The target is an MD-2-related lipid-recognition domain-containing protein from midges of the tribe Chironomini; the sequence used may represent a single domain. Its site combines isoleucine-bearing strands with an adjacent proline-rich loop, and faces a helical minibinder of 77 residues. Nothing has been assayed, so all structures and effects on binding are model predictions.

Target sequence: MNCLKFQLVLQTFLFISCVYGSLTIDKVDVKVIQPDKGTCAVKINKGPPKSVDYDVHAFVDADDVMLRFGAFSEIEGKFNEIIESEEVSICNLANSENPLVAFVYKEMSKVGNLTAACPIKKGYYYMHGFTLYESDVPIPLPSGNFKLEVNGSFVDGDKLSPLFTSDIYFSEAKE

Starting binder sequence: MDIYKEKLTPEEIEEILEELKEEFKKKFPNKESYAKILTDYFEKLKESFEKLGFDSKAYARLAYIAYLVLKQEAKNA

Backbone model:
């Protein structure tokens, strides 16, 4: 293969790897641990790209909701944690220096009114069209199956209690 | 190698990555382009973790996933 042919093949391979890498949302599970505090309905929209709608009804005011983010990868049939955050107030997500939190917040802030202002008033909140863009992922992902998990805790004075878990399962395909 | 160890030193991580690269070259000696892709990915991963400060557990696990993916691709080629 002459130099020009080799250069074109190499550039085409690199271009395809960069341009056609994509994330797709496979499944979303939400568990409301304290249903007397509110409800959360979730729906996956058909793409492209696939996205998630969250519709939240808060039945009571909250002083805060503390969030812990985790990213998991599937290795040999089991999801193993790869990155996690410390607990972060939902009202302070914009100021987090944690790259996982910043990644999630960037998309959250585009698509709804899940407020960052405390105290959190009872009422209706939503995210419509939440999705994950590969270009926004803070690390290079290999092909595979992944899970983004958010654990929320209800703040009542000095007490925290588990409020909900949201799991988004997504896959990266570069072939 | 122990990619599931709770804490890995930078030296242990480098040993794991070298073992993965050597195992790949041994198993697929005629797939040099795939071995280069694995090496280049490991360099990108290192840059990301140094810049962002992620823990060593995530580094080793993502490196292993990339190794498994490329091993399957090289086998099928």
């Amino acid at each position: 293969m002459n130099c020009l042919k080799f250069q074109l093949v190499l550039q085409t391979f690199l271009f395809i790897s960069c341009v056609y890498g994509s994330l797709t949302i496979d499944k979303v599970d939400v568990k409301v641990i304290q249903p007397d505090k509110g409800t959360c309905a979730v729906k996956i929209n058909k793409g492209p790209p696939k996205s998630v709608d969250y519709d939240v009804h808060a039945f009571v005011d909250a002083d805060d909701v503390m969030l812990r983010f985790g990213a998991f990868s599937e290795i040999e049939g089991k999801f193993n944690e790869i990155i996690e955050s410390e607990e972060v107030s939902i009202c302070n997500l914009a100021n987090s220096e944690n790259p996982l939190v910043a990644f999630v917040y960037k998309e959250m802030s585009k698509v709804g009114n899940l407020t960052a202002a405390c105290p959190i008033k009872k009422g209706y909140y939503y995210m419509h069209g939440f999705t994950l863009y590969e270009s926004d992922v803070p690390i290079p992902l290999p092909s595979g199956n992944f899970k983004l998990e958010v654990n929320g805790s209800f703040v009542d004075g000095d007490k925290l209690s588990p409020l909900f878990t949201s799991d988004i399962y997504f896959s990266e395909a570069k072939e | 190698m122990d990619i599931y160890k709770e804490k890995l030193t930078p030296e242990e991580i480098e040993e794991i990555l070298e073992e993965l690269k050597e195992e790949f070259k041994k198993k697929f000696p005629n797939k040099e382009s795939y071995a280069k892709i694995l090496t280049d990915y490991f360099e990108k991963l290192k840059e990301s973790f140094e810049k962002l400060g992620f823990d060593s557990k995530a580094y080793a696990r993502l490196a292993y996933i990339a190794y498994l993916v490329l091993k399957q691709e090289a086998k099928n080629a």

Each mutant is compared with the parent sequence, the best design up to that point. Mutations are always in the binder, and they come in pairs, so their individual effects are not resolved.

The first mutant carries Lys57→Tyr and Ala66→Met, both in helix 3. Lys57 forms a salt bridge with target Glu81, and Ala66 grazes target Pro142. In the calculations, the pair appears to compromise binding, and the parent sequence stands. No reliable pose emerges. Tyrosine cannot supply the charge for the salt bridge, and methionine may crowd the proline.

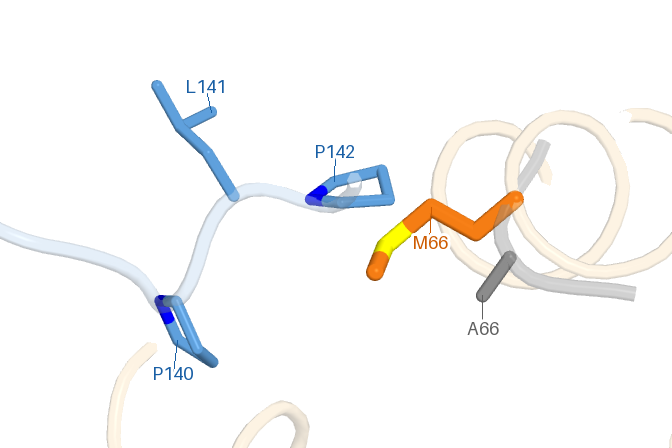
Ala66→Met, overlaid on the parent pose near target Pro140, Leu141 and Pro142, with the old side chain gray, the new one orange and target residues blue. These views use one predicted model apiece and draw its polar contacts as dashes; the description keeps to bonds found in a majority of the models.

Tyr4→Asp and Ser48→Gly alter a loop residue resting on target Ile75 and a helix 2 residue against target Ile139. They make for a much worse predicted binder and are discarded. The model cannot place this mutant with confidence. Aspartate is a poor partner for isoleucine, while glycine may loosen the helix.

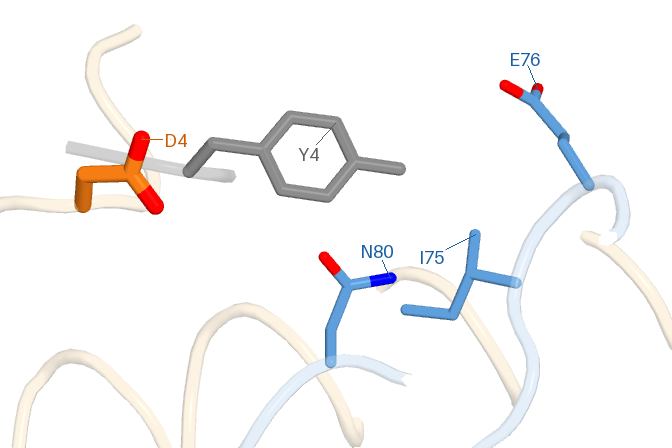
Tyr4→Asp, overlaid on the parent pose near target Ile75, Glu76 and Asn80.

Leu45→Phe and Ala58→Ser follow. Leu45, in helix 2, lies against target Pro140, and Ala58, in helix 3, against target Ile82. The pair is expected to lower affinity sharply and is not kept. The binding mode is uncertain, but the ring may be too bulky, or the hydroxyl unwelcome on a nonpolar surface.

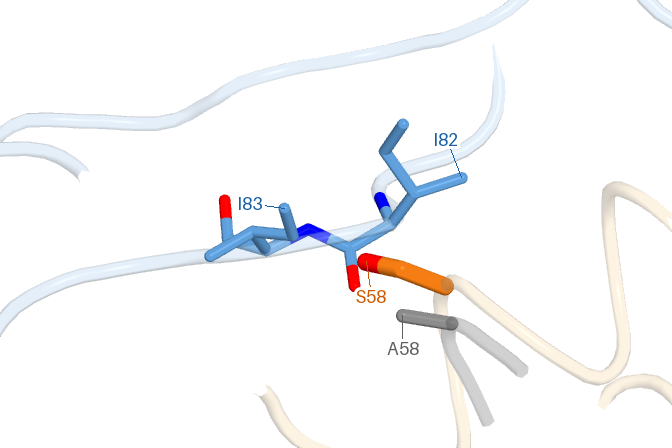
Ala58→Ser, overlaid on the parent pose near target Ile82 and Ile83.

Tyr41→Met and Leu45→Ile both concern helix 2 residues touching target Pro140, whose backbone also hydrogen-bonds to Tyr41. The model reports impaired binding, leaving the parent sequence in place. No dependable pose is found. Methionine lacks the tyrosine hydroxyl, and β-branched isoleucine may fit less well than leucine.

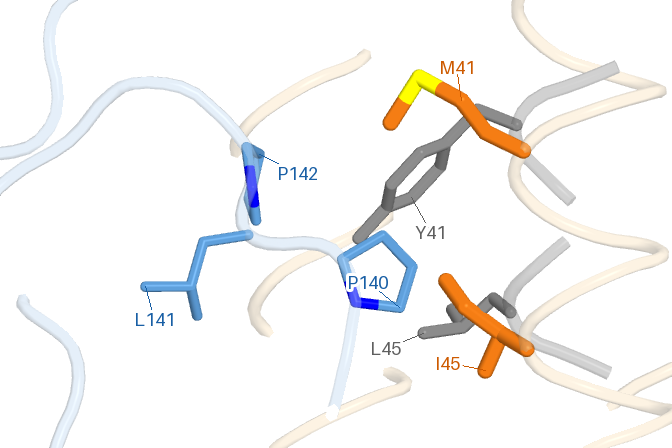
Tyr41→Met and Leu45→Ile, overlaid on the parent pose near target Pro140, Leu141 and Pro142.

Tyr41→Asn changes the same tyrosine, alongside Val69→Met in helix 3, where valine meets target Ser143. Computed binding appears severely compromised, and the mutant is dropped. Its placement is unresolved. Asparagine can hydrogen-bond but, like methionine, probably cannot match tyrosine's combination of ring and far-reaching hydroxyl; added bulk at position 69 may also contribute.

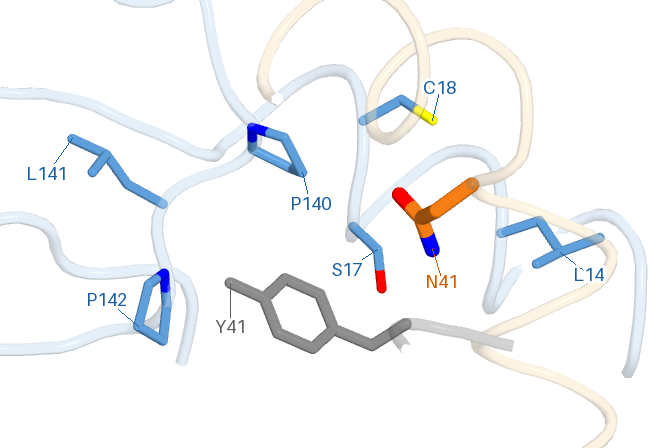
Tyr41→Asn, overlaid on the parent pose near target residues including Pro140, Leu141 and Pro142.

The next mutant combines Ile37→Glu in helix 2 with Asp55→Pro in the following loop. Ile37 has no consistent target contact, and Asp55 only brushes target Ile82. The result is a better predicted binder, which becomes the parent sequence. Glu37 forms a salt bridge with target Lys174, as does the binder's existing Glu73, while Pro55 lightly touches target Ile82 and Ile83. Charge pairing plausibly helps, and proline may stiffen the loop while removing a charge from beside the isoleucines.

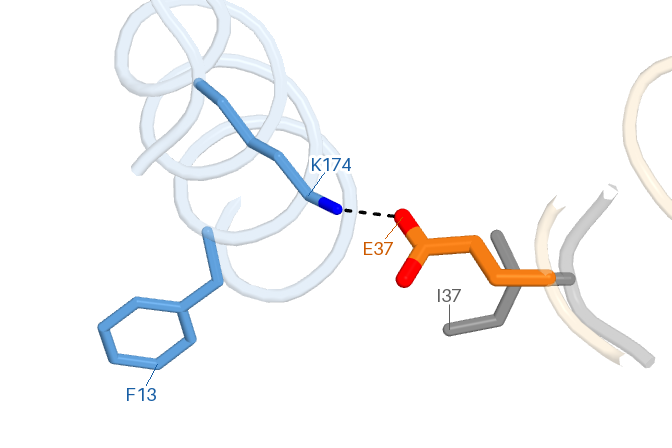
Ile37→Glu, with target Phe13 and Lys174.

Pro55→Asp restores the original loop residue, together with Ala58→Met. Pro55 skims target Ile82 and Ile83, and Ala58 sits against the former. These mutations are expected to reduce affinity greatly, and neither is retained. No trustworthy pose results. Since Asp55 is compatible with a defined interface in the starting design, crowding by methionine is the likelier cause.

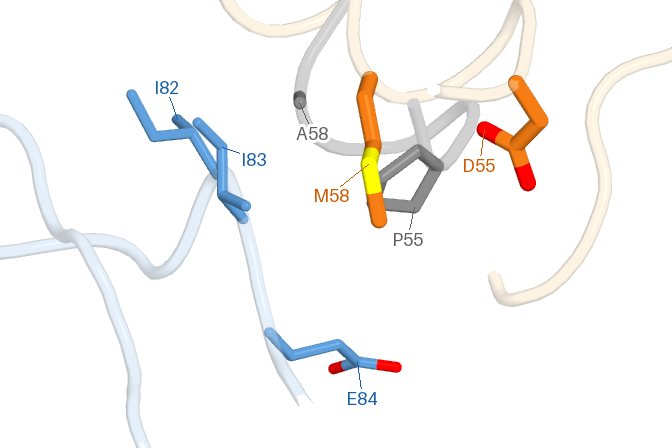
Ala58→Met and Pro55→Asp, with target Ile82, Ile83 and Glu84.

Tyr4→Leu is paired with Arg61→Gln in helix 3. Tyr4 contacts target Ile75 and Asn80; Arg61 lies across target Ile75 and Ile82 and hydrogen-bonds to the backbone of target Glu81. Modelled binding is strongly impaired, so the parent sequence is unchanged. The complex is not confidently defined. Both mutations remove a flat group, an aromatic ring or a guanidinium, that may help cover the target's strands.

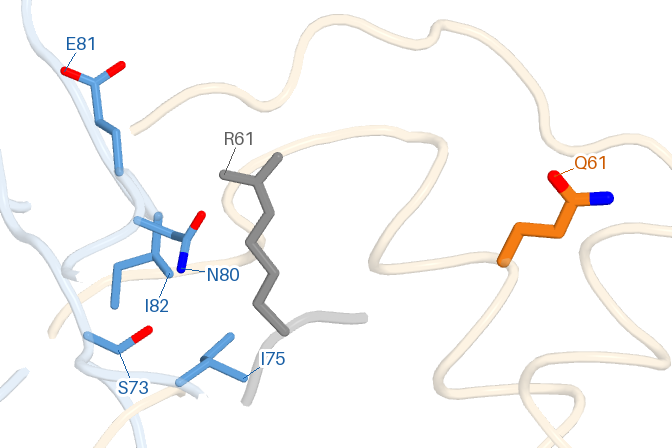
Arg61→Gln, overlaid on the parent pose near target Ile75, Asn80, Glu81 and Ile82.

Tyr64→Phe and Val69→Ile modify helix 3 residues that meet target Ile75 and Ser143, respectively. In the model, they appear to weaken binding substantially, and they are set aside. No reliable pose is available, and the parent's contacts do not readily explain so large an effect. The tyrosine hydroxyl may matter, or position 69 may resist enlargement, as the methionine mutant also suggests.

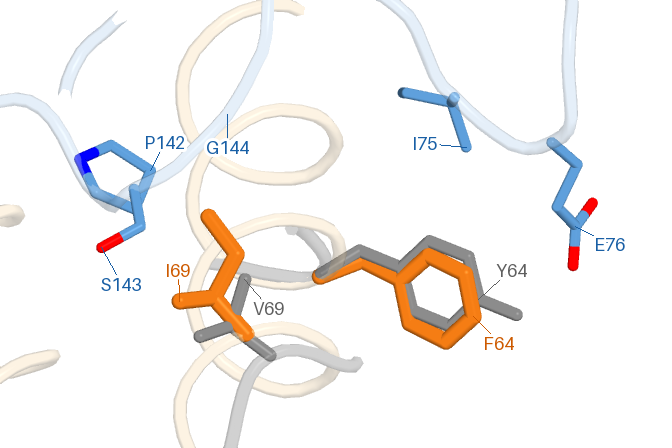
Tyr64→Phe and Val69→Ile, overlaid on the parent pose near target Ile75, Glu76, Pro142, Ser143 and Gly144.

Tyr64→Gln and Leu68→Pro involve successive turns of helix 3, where Tyr64 rests on target Ile75 and Leu68 just reaches it. They yield a far worse predicted binder and are not adopted. The docking is uncertain. Proline, lacking a backbone amide hydrogen, probably disrupts the helix, and glutamine gives up the tyrosine side chain's broad surface.

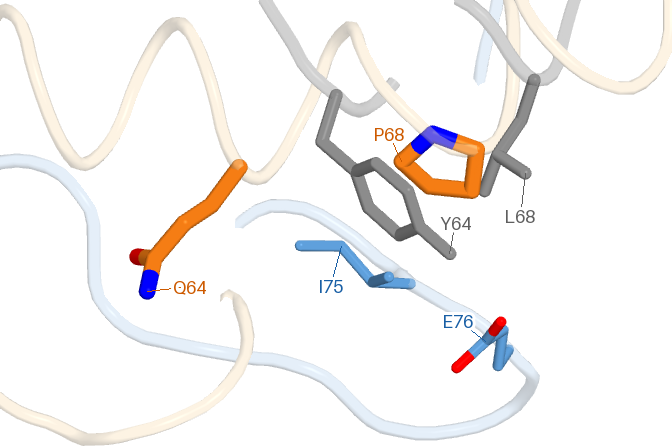
Tyr64→Gln and Leu68→Pro, overlaid on the parent pose near target Ile75 and Glu76.

Ala58→Arg and Tyr64→Pro replace residues contacting target Ile82 and Ile75, respectively. Affinity is expected to fall steeply, and the parent sequence is kept. Again the model settles on no pose. A long, charged side chain in alanine's space and a proline within the helix could each account for this.

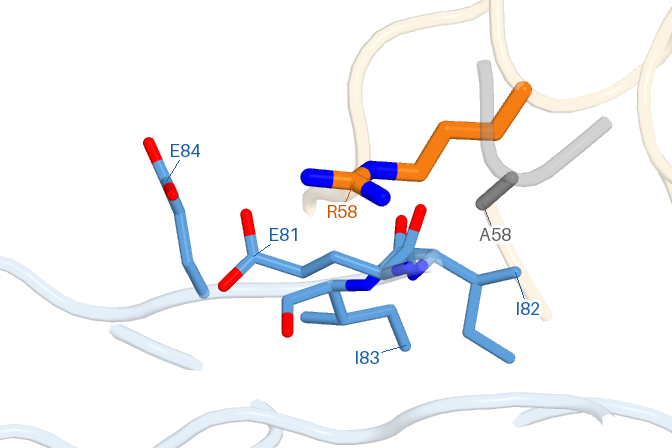
Ala58→Arg, overlaid on the parent pose near target Glu81, Ile82, Ile83 and Glu84.

Arg61→His and Val69→Ser revisit the arginine spanning target Ile75, Glu81 and Ile82 and the valine beside target Ser143. The model gives greatly improved binding, and this mutant becomes the parent sequence. His61 packs against target Ile75, Asn80 and Ile82, while Ser69 scarcely touches target Ser143. Binder Lys57 now hydrogen-bonds to the target Glu81 backbone in place of the arginine, and binder Tyr4 loses its contact with target Ile75. A compact ring may suit these strands better than arginine or glutamine, and serine may ease crowding that methionine and isoleucine would worsen.

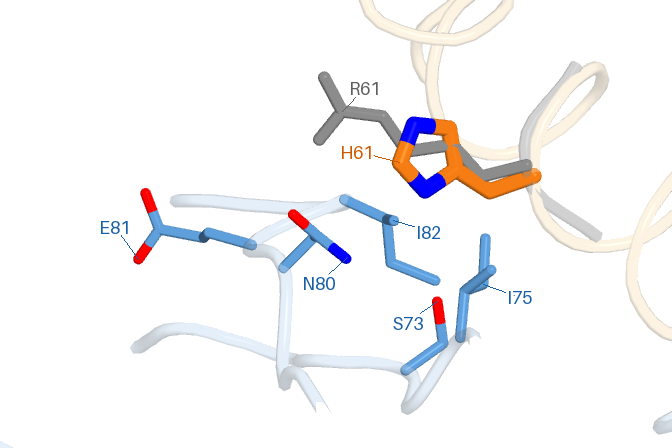
Arg61→His, with target Ser73, Ile75, Asn80, Glu81 and Ile82.

Leu52→Phe and Ala58→Val enlarge a helix 2 residue touching target Pro138 and the alanine now against target Ile82 and Ile83. Predicted binding appears to suffer, and the pair is dropped. Both new residues keep the same partners, but binder Leu62 loses target Ile82 as binder Tyr59 gains target Ile139. The extra volume may shift helix 3, consistent with the poorer predictions for every mutant replacing Ala58.

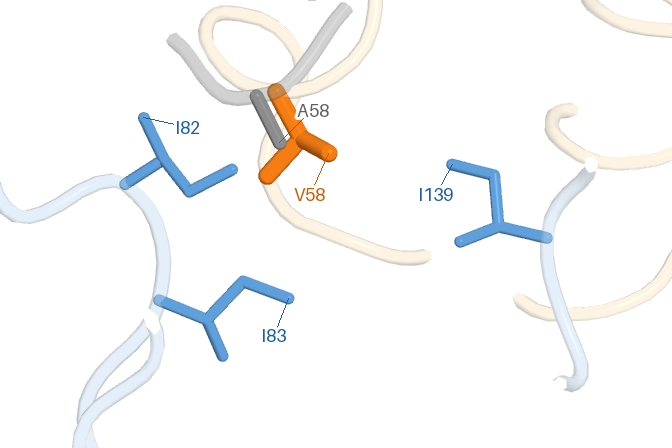
Ala58→Val, with target Ile82, Ile83 and Ile139.

Phe49→Asn in helix 2 and Tyr59→Ile in helix 3 replace aromatic residues with no persistent target contact. They make for a better modelled binder, which is carried forward as the parent sequence. Asn49 also stays clear of the target, and Ile59 only grazes target Ile139. Elsewhere, binder Leu45 gains packing with target Ile139, binder Ala66 with target Pro142, and binder Ser48 hydrogen-bonds to the target Pro138 backbone. The benefit is probably indirect, with smaller side chains letting the helices settle against the proline-rich loop.

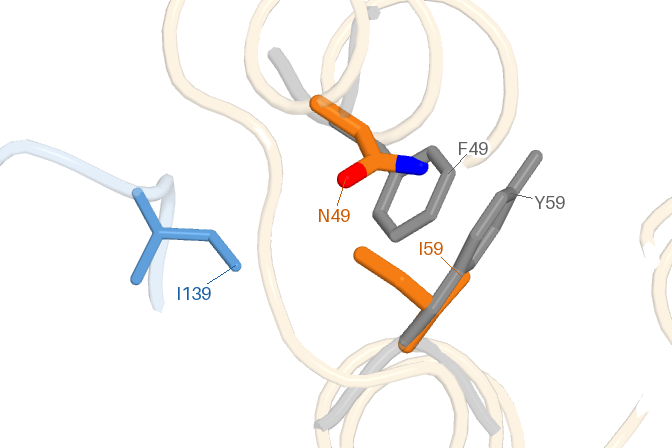
Phe49→Asn and Tyr59→Ile, with target Ile139.

Lys44→Gln and Ile65→Leu alter a helix 2 residue at the edge of target Pro140 and a helix 3 residue bridging target Ile75 and Pro142. They are expected to lower affinity and are not retained. Gln44 remains peripheral. Leu65 keeps target Pro142 but exchanges target Ile75 for Phe146, and the hydrogen bond from binder Ser48 disappears. Isoleucine's branching may be better placed to span the strand and the loop.

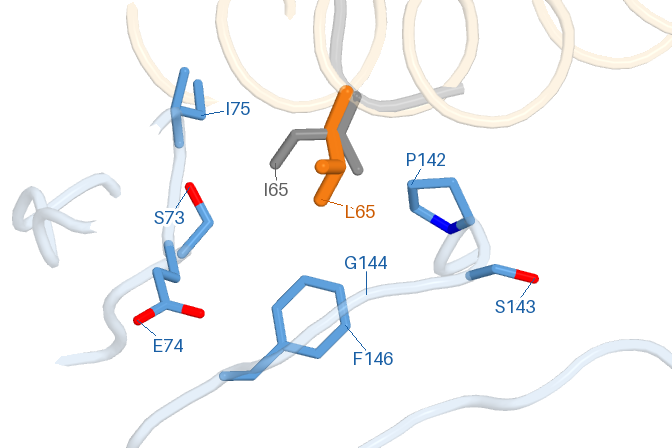
Ile65→Leu, with target residues including Ile75, Pro142 and Phe146.

Leu62→Tyr and Glu73→Leu both lie in helix 3. Leu62 nestles among target Ile82, Ile139, Pro142 and Phe146, and Glu73 packs and pairs its charge with target Lys174. The model indicates heavily impaired binding, and the parent sequence stands. Tyr62 keeps leucine's partners and, along with binder Tyr41, reaches target Leu141; Leu73 touches the lysine without a salt bridge. Binder Phe54 and Pro55 lose target Ile83, and binder Ser48 loses its hydrogen bond. The larger ring may wedge the surfaces apart, compounding the lost charge pair.

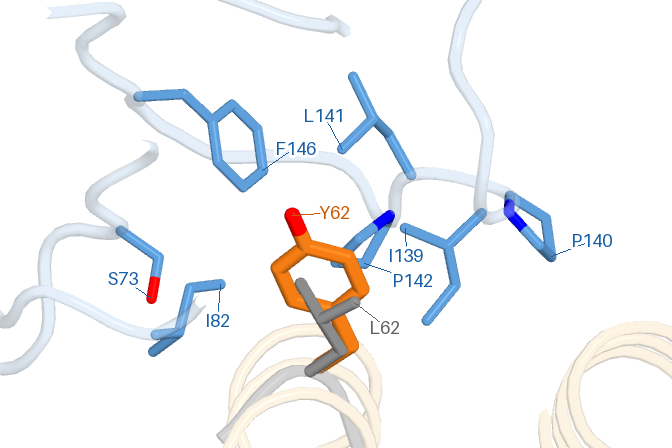
Leu62→Tyr, with target residues including Ile82, Ile139, Leu141, Pro142 and Phe146.

Ile3→Leu and Phe54→Val change two loop residues. Ile3 brushes target Ile75, while Phe54 contacts target Ile83, Pro99, Pro138 and Ile139. Computed binding appears badly compromised, and the mutant is discarded. Leu3 makes no consistent contact, and Val54 retains only target Ile139. Binder Ser48 trades its hydrogen bond for packing against that same isoleucine. Valine is probably too short to fill the hydrophobic space the ring occupies.

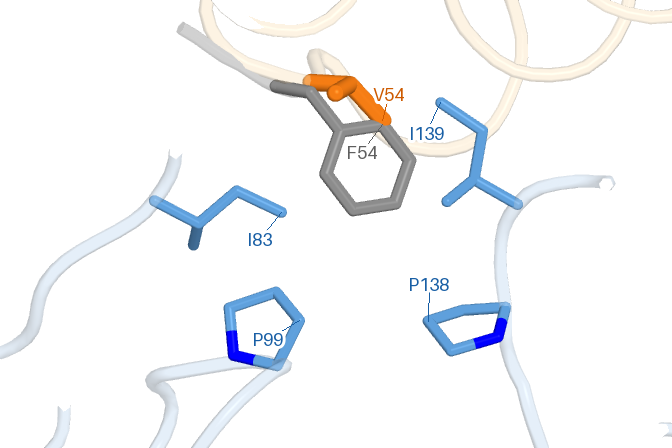
Phe54→Val, with target Ile83, Pro99, Pro138 and Ile139.

The best design overall carries Ile37→Glu, Phe49→Asn, Asp55→Pro, Tyr59→Ile, Arg61→His and Val69→Ser. It is predicted to bind far better than the starting design, with a confidently modelled interface.

Final binder sequence: MDIYKEKLTPEEIEEILEELKEEFKKKFPNKESYAKELTDYFEKLKESNEKLGFPSKAIAHLAYIAYLSLKQEAKNA

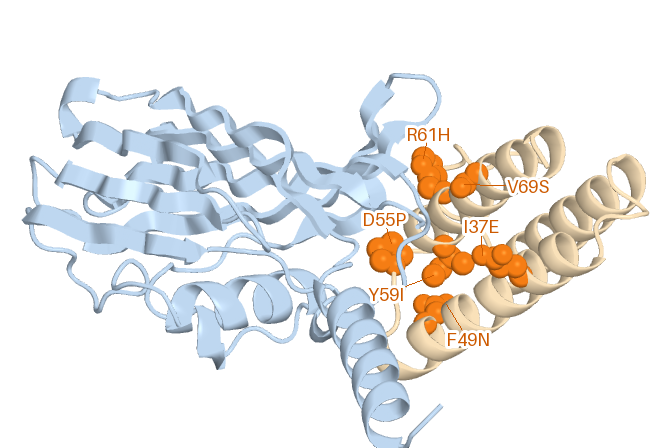
The final complex, with the target pale blue, the binder pale orange and side chains differing from the start as orange spheres.

For this target, the predictions favor closely fitted, mainly hydrophobic packing. On the binder, that means a large ring at Phe54, among target Ile83, Pro99, Pro138 and Ile139, and aliphatic side chains at Leu45, Leu52, Leu62 and Ile65, along target Pro138 to Pro142. The target strands bearing Ile75, Ile82 and Ile83 are best covered by the binder's small Ala58, compact His61 and aromatic Tyr64, with Pro55 alongside.

Favored polar contacts are hydrogen bonds from binder Tyr41, Ser48 and Lys57 to the backbones of target Pro140, Pro138 and Glu81, respectively, and acidic side chains at binder positions 37 and 73 facing target Lys174. Smaller residues at binder positions 49 and 59 appear to help indirectly. Subject to the ambiguity of paired mutations, the predictions argue against added bulk at binder positions 58, 62 and 69, replacing Tyr41 or Tyr64, shrinking Phe54, and placing proline inside helix 3.